Q: The target is a bacterial MaoC family dehydratase, with this sequence: MTNPWTSVPSVRRCGAPNPSRRASTVVDYDPALIGKVFEITEPVTVTPEMIRNFCEALGETNPLYTDEQAAKNGPYGGIVAPPAFAITFRNGRHFFQNIPRFGRSGFDAGKDVEFVSPIRPGDQVTLNSSVKEIYEKTGRSGSMVFVVVRSTLKNQRGEVVAHIDHRFMHRA

The starting minibinder is: MLFYRPKRVNPSLRPVYEANHPILRLDPIERRGNETFYRARARYRDADGKEKEVTGIVVLKEIEV

Here is the predicted structure of the unmutated complex.
Amino acid sequence: MTNPWTSVPSVRRCGAPNPSRRASTVVDYDPALIGKVFEITEPVTVTPEMIRNFCEALGETNPLYTDEQAAKNGPYGGIVAPPAFAITFRNGRHFFQNIPRFGRSGFDAGKDVEFVSPIRPGDQVTLNSSVKEIYEKTGRSGSMVFVVVRSTLKNQRGEVVAHIDHRFMHRA
Amino acid sequence: MLFYRPKRVNPSLRPVYEANHPILRLDPIERRGNETFYRARARYRDADGKEKEVTGIVVLKEIEV
Repeated sequence: MTNPWTSVPSVRRCGAPNPSRRASTVVDYDPALIGKVFEITEPVTVTPEMIRNFCEALGETNPLYTDEQAAKNGPYGGIVAPPAFAITFRNGRHFFQNIPRFGRSGFDAGKDVEFVSPIRPGDQVTLNSSVKEIYEKTGRSGSMVFVVVRSTLKNQRGEVVAHIDHRFMHRA
Repeated sequence: MLFYRPKRVNPSLRPVYEANHPILRLDPIERRGNETFYRARARYRDADGKEKEVTGIVVLKEIEV
């Protein structure tokens, strides 16, 4: 594998802190934000073609994902998407507007994706996003504030199929 | 509603499926137009119970659905 790129993604947004909130804590934020869902996307219906296209892109040949007859007799009782299929869902266009900001700059510090249960053809998937945690780290360059936003992917029965934790880092 | 379509996913990430609650870490490298390049790292436990890590490049292309 090669990495043809040398640049780090740029900060999309930099917001001013709320001065009144900074006076009371090391990291001043409204604790009611934690766990409060601020966005639920419109449902996306999963089709067999979407799964097939994803498998082709991966070079995935496992019959659990590609062979209806074999999958019917397998542990899931039918075709399921590969776990990584969960990464193909995107948050809504106003996602970043709801993320608390600290200091003058911030940037994407990565994502963690936990796969929980299979996504199946016919499922209707929503992304349910909330602030999971806000914490500070002090390093050689000064203080950094991390905001972790969890997008929980749920199907039409309310079952969790995956969690995507988006980590954003802000320097004071 | 926006949706990502993977343009290229490294086949070495396939073992992630077989781990119990597998974790995939995506670190952004660069955004180029409607494509975002990630360094992907997947952790899983192999058949002998040993933890393994594989890495690769994932490119997600933004499309409308």

A: Every structure and effect described here is a computed prediction, and none is measured.

Q: Does the first step, binder mutation F3L, help, hurt or make no difference?

A: It is predicted to make little difference, so the starting design remains the parent, our best so far. On binder strand 1, Phe3 rests against target Met50, whereas leucine meets target Val44 and Phe89, apparently an even hydrophobic trade.

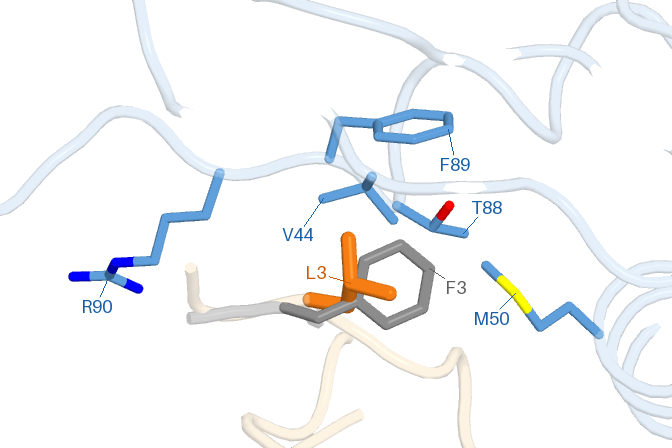
F3L, with the old side chain gray, the new one orange, and target residues including Val44, Met50 and Phe89 blue. Here and below, any dashes link polar atoms that lie close in one sampled model; only those that persist from model to model count as bonds in the text.

Q: What is the expected effect of I29L with E30A?

A: Essentially none, and the parent stays. Neither strand 2 position holds a steady target contact before or after. Elsewhere, binder Arg14 gains a salt bridge to target Glu60, while binder Tyr38 leaves target Lys111.

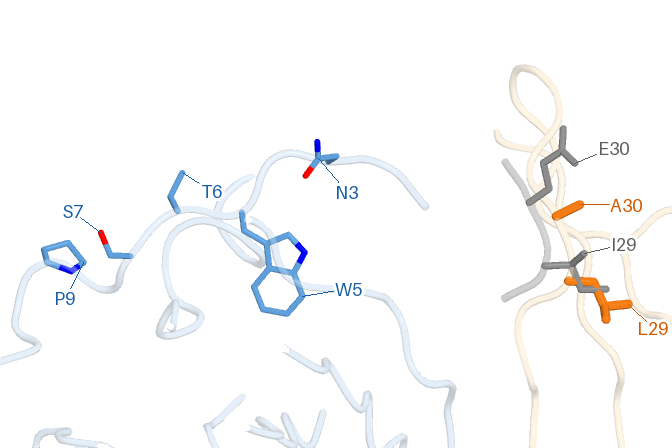
I29L and E30A, with target Asn3, Trp5 and Thr6.

Q: Verdict on F3L, P6I and Y17F together?

A: Strongly beneficial in the prediction, making this the parent. The binder shifts, and Leu3 again swaps target Met50 for Val44 and Phe89. Ile6 keeps target Phe54 and trades Thr88 for Leu58. In the binder's helix, Phe17 leaves target Leu64, Tyr65 and Pro83 for Leu58 and Ala84. Nonpolar side chains plausibly suit this greasy patch, though no single mutation can claim the gain.

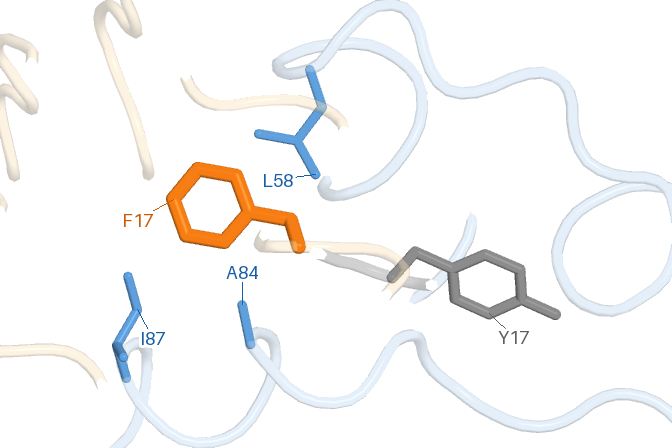
Y17F, with the old binder laid onto the new pose, beside target Leu58, Ala84 and Ile87.

Q: Choose one label for L2Q: beneficial, detrimental or neutral.

A: Detrimental, as modelled, so Leu2 stays. Leucine lies against target Arg90 and Gly92. Glutamine hydrogen-bonds to Arg90 but gives up Gly92, and binder Ile63 loses its backbone hydrogen bond to Arg90. The new bond seems not to repay those losses.

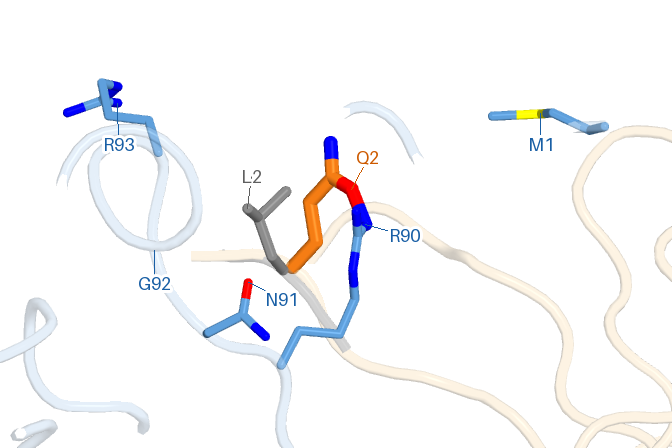
L2Q, with target Arg90, Gly92 and Arg93.

Q: Is H21Y with L60V favourable for binding?

A: No, it is predicted to be highly unfavourable and is dropped. The parent's His21, on strand 2, touches target Val116 and hydrogen-bonds to its backbone, while Leu60, on strand 4, meets target Ile87. The variant cannot be placed reliably, leaving the cause unresolved.

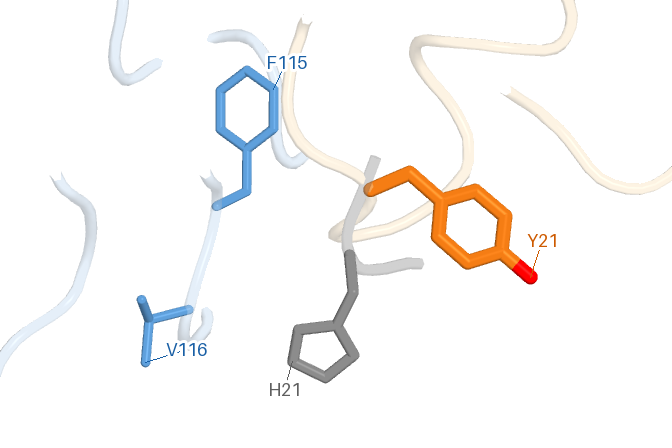
H21Y, laid onto the parent's pose, beside target Phe115 and Val116.

Q: How do you rate F17Y with E18N?

A: The pair is predicted to hurt and is discarded. The binder shifts, and Tyr17 only grazes target Pro82 and Pro83 instead of resting on Leu58 and Ala84. Asn18 loses glutamate's contacts with target Glu60 and Tyr65. The added hydroxyl may suit the nonpolar patch poorly, but its effect is not isolated.

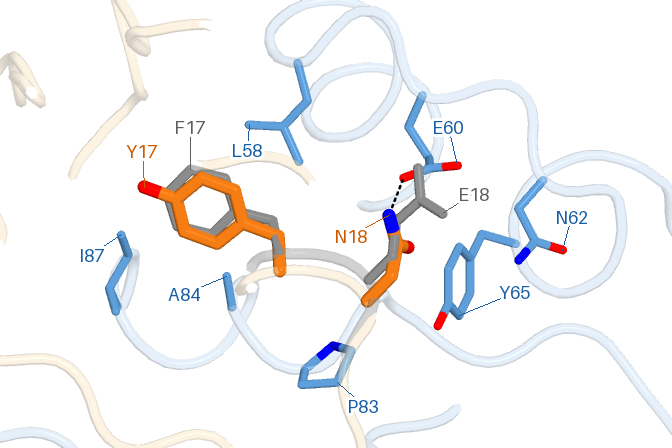
F17Y and E18N, with target Leu58, Glu60, Tyr65 and Ala84.

Q: What should L3A with Y4D do to binding?

A: It is expected to diminish binding, so the parent stands. Ala3 gives up target Val44 and Phe89, merely brushing Met50 and Thr88. Asp4 loses tyrosine's packing against target Thr88, Phe89 and Arg90, plus the backbone bond to Thr88. The binder shifts, suggesting that these larger side chains help seat strand 1.

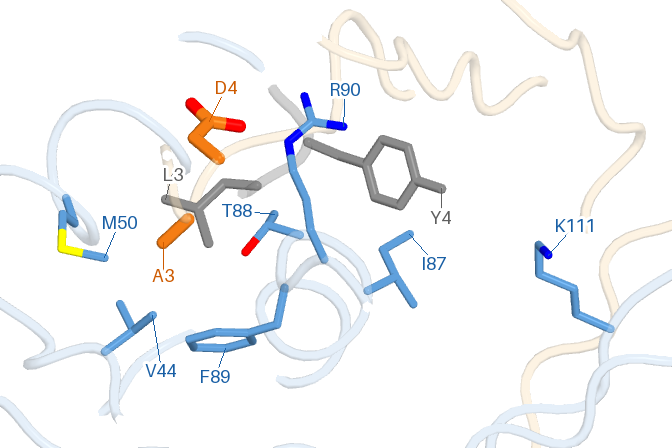
L3A and Y4D, with target Val44, Thr88, Phe89 and Arg90.

Q: Your verdict on L3F with I23V?

A: Predicted detrimental, and not kept. Phe3 adds target Met50, Phe85 and Thr88 to leucine's contacts, while binder position 23 skims target Val113 either way. Other contacts disappear, including binder Asp27's salt bridge to target Arg167, so extra local packing may carry a cost elsewhere.

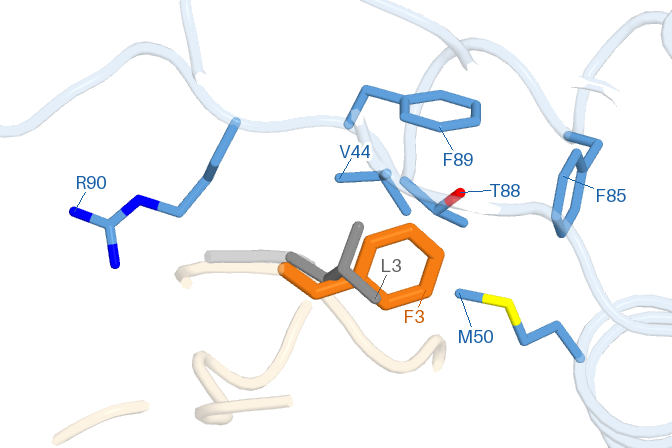
L3F, with target Val44, Met50, Phe85 and Phe89.

Q: Which label fits R25K with L26I?

A: Severely detrimental, by prediction, so both are rejected. The parent's Arg25 sits near the similarly charged target Arg167, and its Leu26 packs and pairs backbones with target Lys111. Isoleucine's branching might disturb that pairing, but the variant has no dependable pose to inspect.

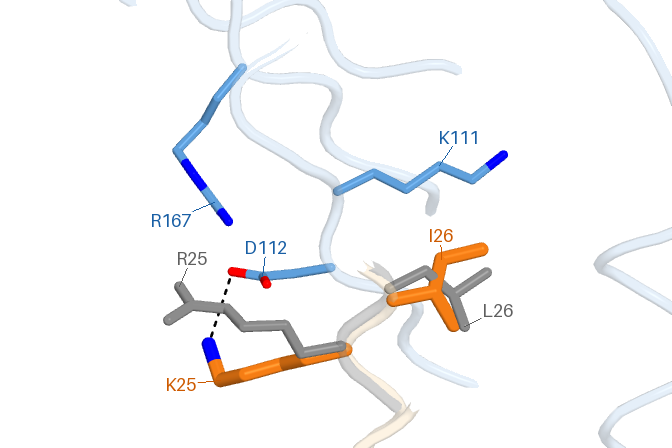
R25K and L26I, with target Lys111, Asp112 and Arg167.

Q: Would L2S with Y38S be favourable?

A: No, predicted binding is far worse, and the parent remains. Binder Leu2 covers target Arg90 and Gly92, and Tyr38, on binder strand 3, leans on target Lys111. Small serines probably sacrifice that packing, although the variant's placement is too uncertain to tell.

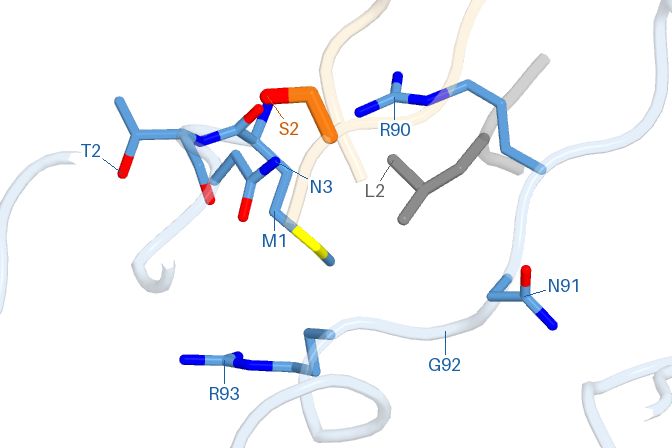
L2S, laid onto the parent's pose, near target Arg90 and Gly92.

Q: Does E18R help, hurt or neither?

A: Neither, as computed, so binder Glu18 stays. Arginine removes a like-charge pairing with target Glu60 but has only glancing contact with Glu60 and Tyr65, where glutamate packs. The two effects may cancel.

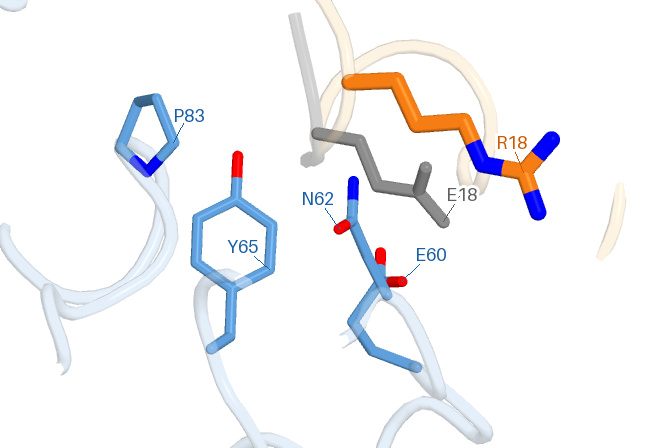
E18R, with target Glu60, Asn62 and Tyr65.

Q: What effect is expected from P22A?

A: It is expected to enhance binding, and joins the parent. Pro22, on binder strand 2, touches target Pro83 and Phe115. Alanine keeps Phe115 and adds a backbone hydrogen bond with it, while binder Phe17 gains one with target Ala84. Removing proline's ring plausibly lets the backbone settle better.

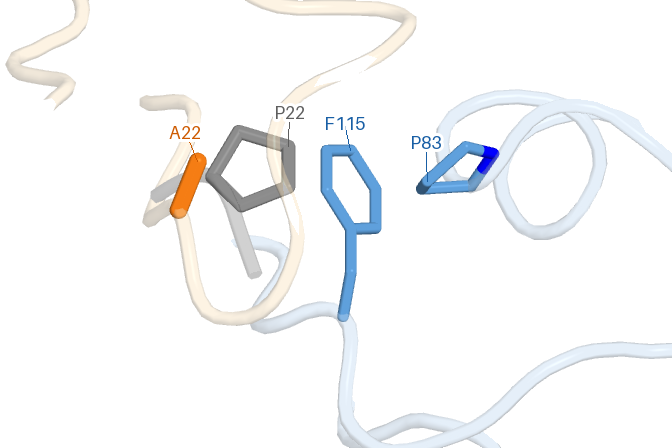
P22A, with target Pro83 and Phe115.

Q: Verdict on L2F?

A: Detrimental in the prediction, so the parent is unchanged. Phenylalanine retains target Arg90 and Gly92, reaches Arg93 and adds a backbone bond with Arg90. However, binder Arg25 loses its salt bridge to target Asp112, which may offset those gains.

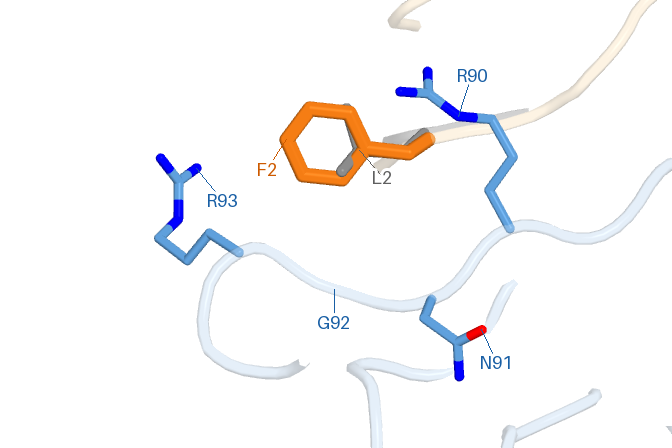
L2F, with target Arg90, Gly92 and Arg93.

Q: Pick a label for L2F with V16A.

A: Beneficial, as modelled, and both carry forward. Phe2 makes the same trade as before, and binder Phe17 gains target Ile87. Since L2F alone hurts, V16A makes the difference here. That helix position hardly touches target Phe115 with either side chain, so the benefit is probably indirect.

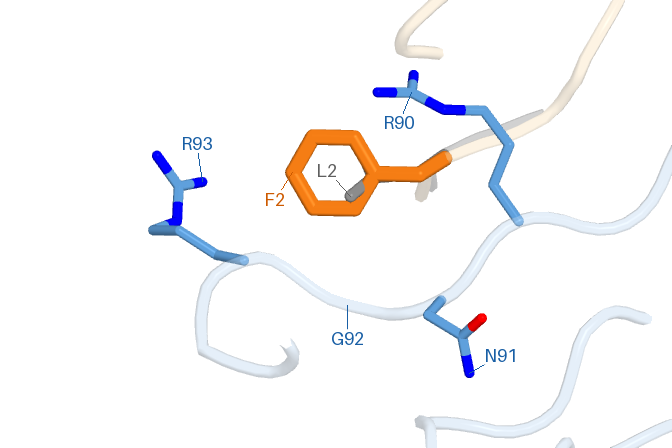
L2F in the paired variant, with target Arg90, Gly92 and Arg93.

Q: Are F2S, P15G and N20I favourable together?

A: They are predicted to be neutral and are not adopted. Ser2 keeps only the packing against target Arg90, and binder position 15 stays without steady contact. In the binder's loop, Ile20 exchanges asparagine's hydrogen bond to target Tyr76 for packing against Pro83, Val116, Ser117 and Pro118. Gains and losses seem to balance.

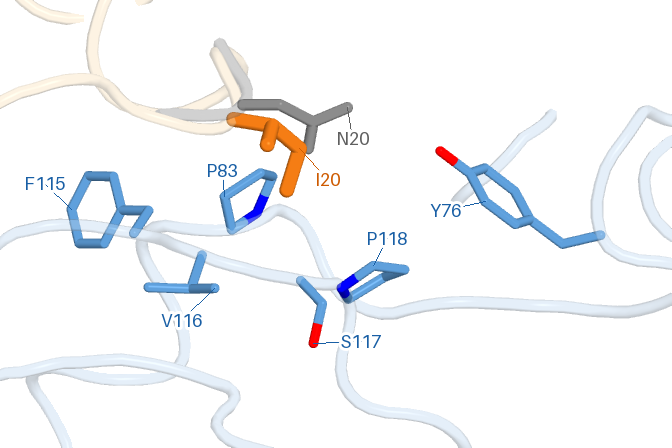
N20I, with target Tyr76, Pro83, Val116 and Pro118.

Q: Rate Y38K with E64R.

A: The pair is predicted to hurt badly and is rejected. Lys38 puts positive charge beside target Lys111, where tyrosine packs, and Arg64 forfeits glutamate's salt bridge from strand 4 to target Arg93. The binder shifts and loses strand 1 contacts. Charge repulsion is a likely contributor.

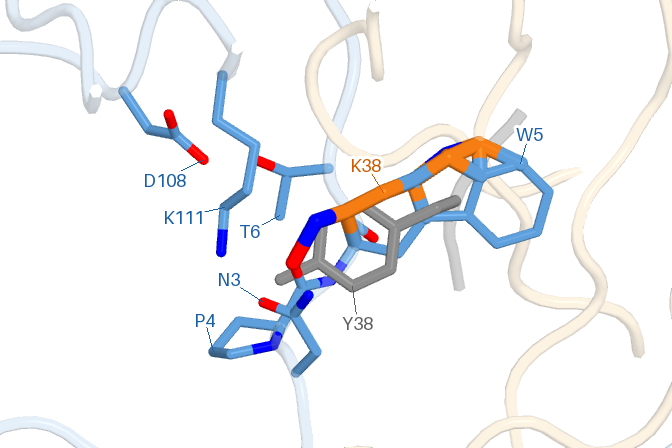
Y38K, with target Trp5, Asp108 and Lys111.

Q: What is expected of F2D, P28S and K52R?

A: No real effect on predicted binding, so the parent holds. Asp2 forms a salt bridge with target Arg90 but loses the backbone bond there, along with Gly92 and Arg93. Ser28 replaces proline's packing against target Gly110 with hydrogen bonds to the backbone of Asp108, Ala109 and Gly110, perhaps compensating. Binder position 52 has no steady contact either way.

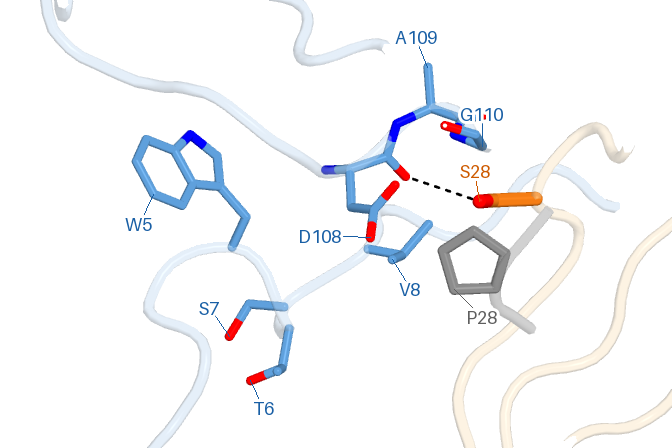
P28S, with target Asp108, Ala109 and Gly110.

Q: And the verdict on V9A with I29L?

A: Predicted beneficial, giving a new parent. On strand 1, Ala9 largely withdraws from target Leu58, while binder position 29 still lacks steady contact. Binder Ile6 gains target Leu58, binder Leu60 gains target Ile87, and binder Arg14 bridges to target Glu60, though Phe2's backbone bond and some packing go. Alanine may make room for its neighbours, but the mutations are not separated.

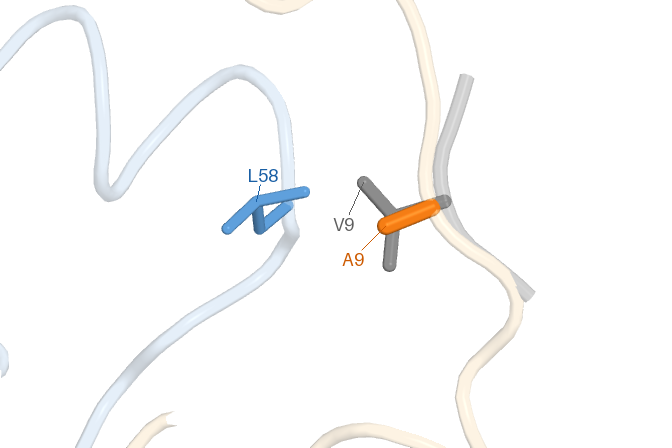
V9A, with target Leu58.

Q: Is N20V with D27T a favourable change?

A: No, it is computed to be very unfavourable and is discarded. Val20 loses the hydrogen bond to target Tyr76, and Thr27 loses the salt bridge to target Arg167. Both make only faint contacts, apparently too little to replace those polar links.

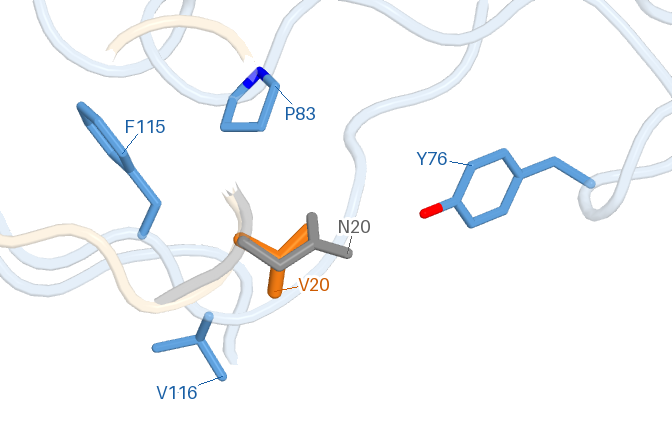
N20V, with target Tyr76, Pro83, Phe115 and Val116.

Q: Which design is best overall?

A: The one carrying L2F, F3L, P6I, V9A, V16A, Y17F, P22A and I29L, predicted to bind far better than the start: MFLYRIKRANPSLRPAFEANHAILRLDPLERRGNETFYRARARYRDADGKEKEVTGIVVLKEIEV

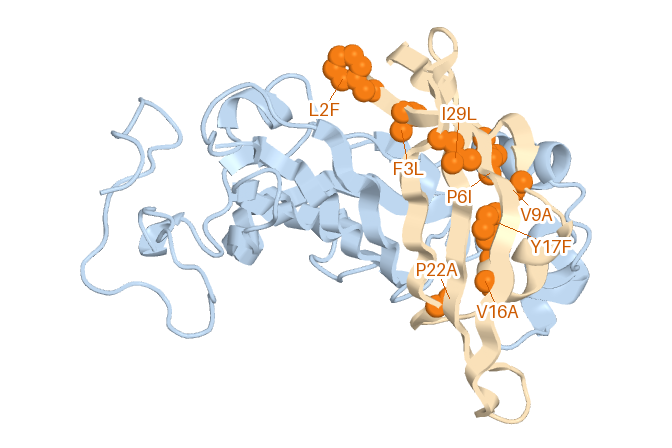
The final complex, with the target pale blue, the binder pale orange and side chains that differ from the start as orange spheres.

Q: What does this target want from a binder?

A: The predictions favour backbone pairing flanked by nonpolar packing. Binder Ala22, Leu24 and Leu26 pair with target Phe115, Val113 and Lys111, with alanine preferred over proline at 22. Binder Leu3 and Tyr4 cover target Val44 and Phe89, while hydrophobic Ile6 and Phe17 gather around target Leu58. Small residues suit binder position 16 and possibly 9. The favoured design also keeps polar links from its Asn20 to target Tyr76 and from its Asp27 to target Arg167.

The predictions argue against stripping the large side chains at binder positions 3, 4 and 38, dropping both polar links, or facing target Lys111 and Arg93 with positive charges, although these warnings all come from combined mutations.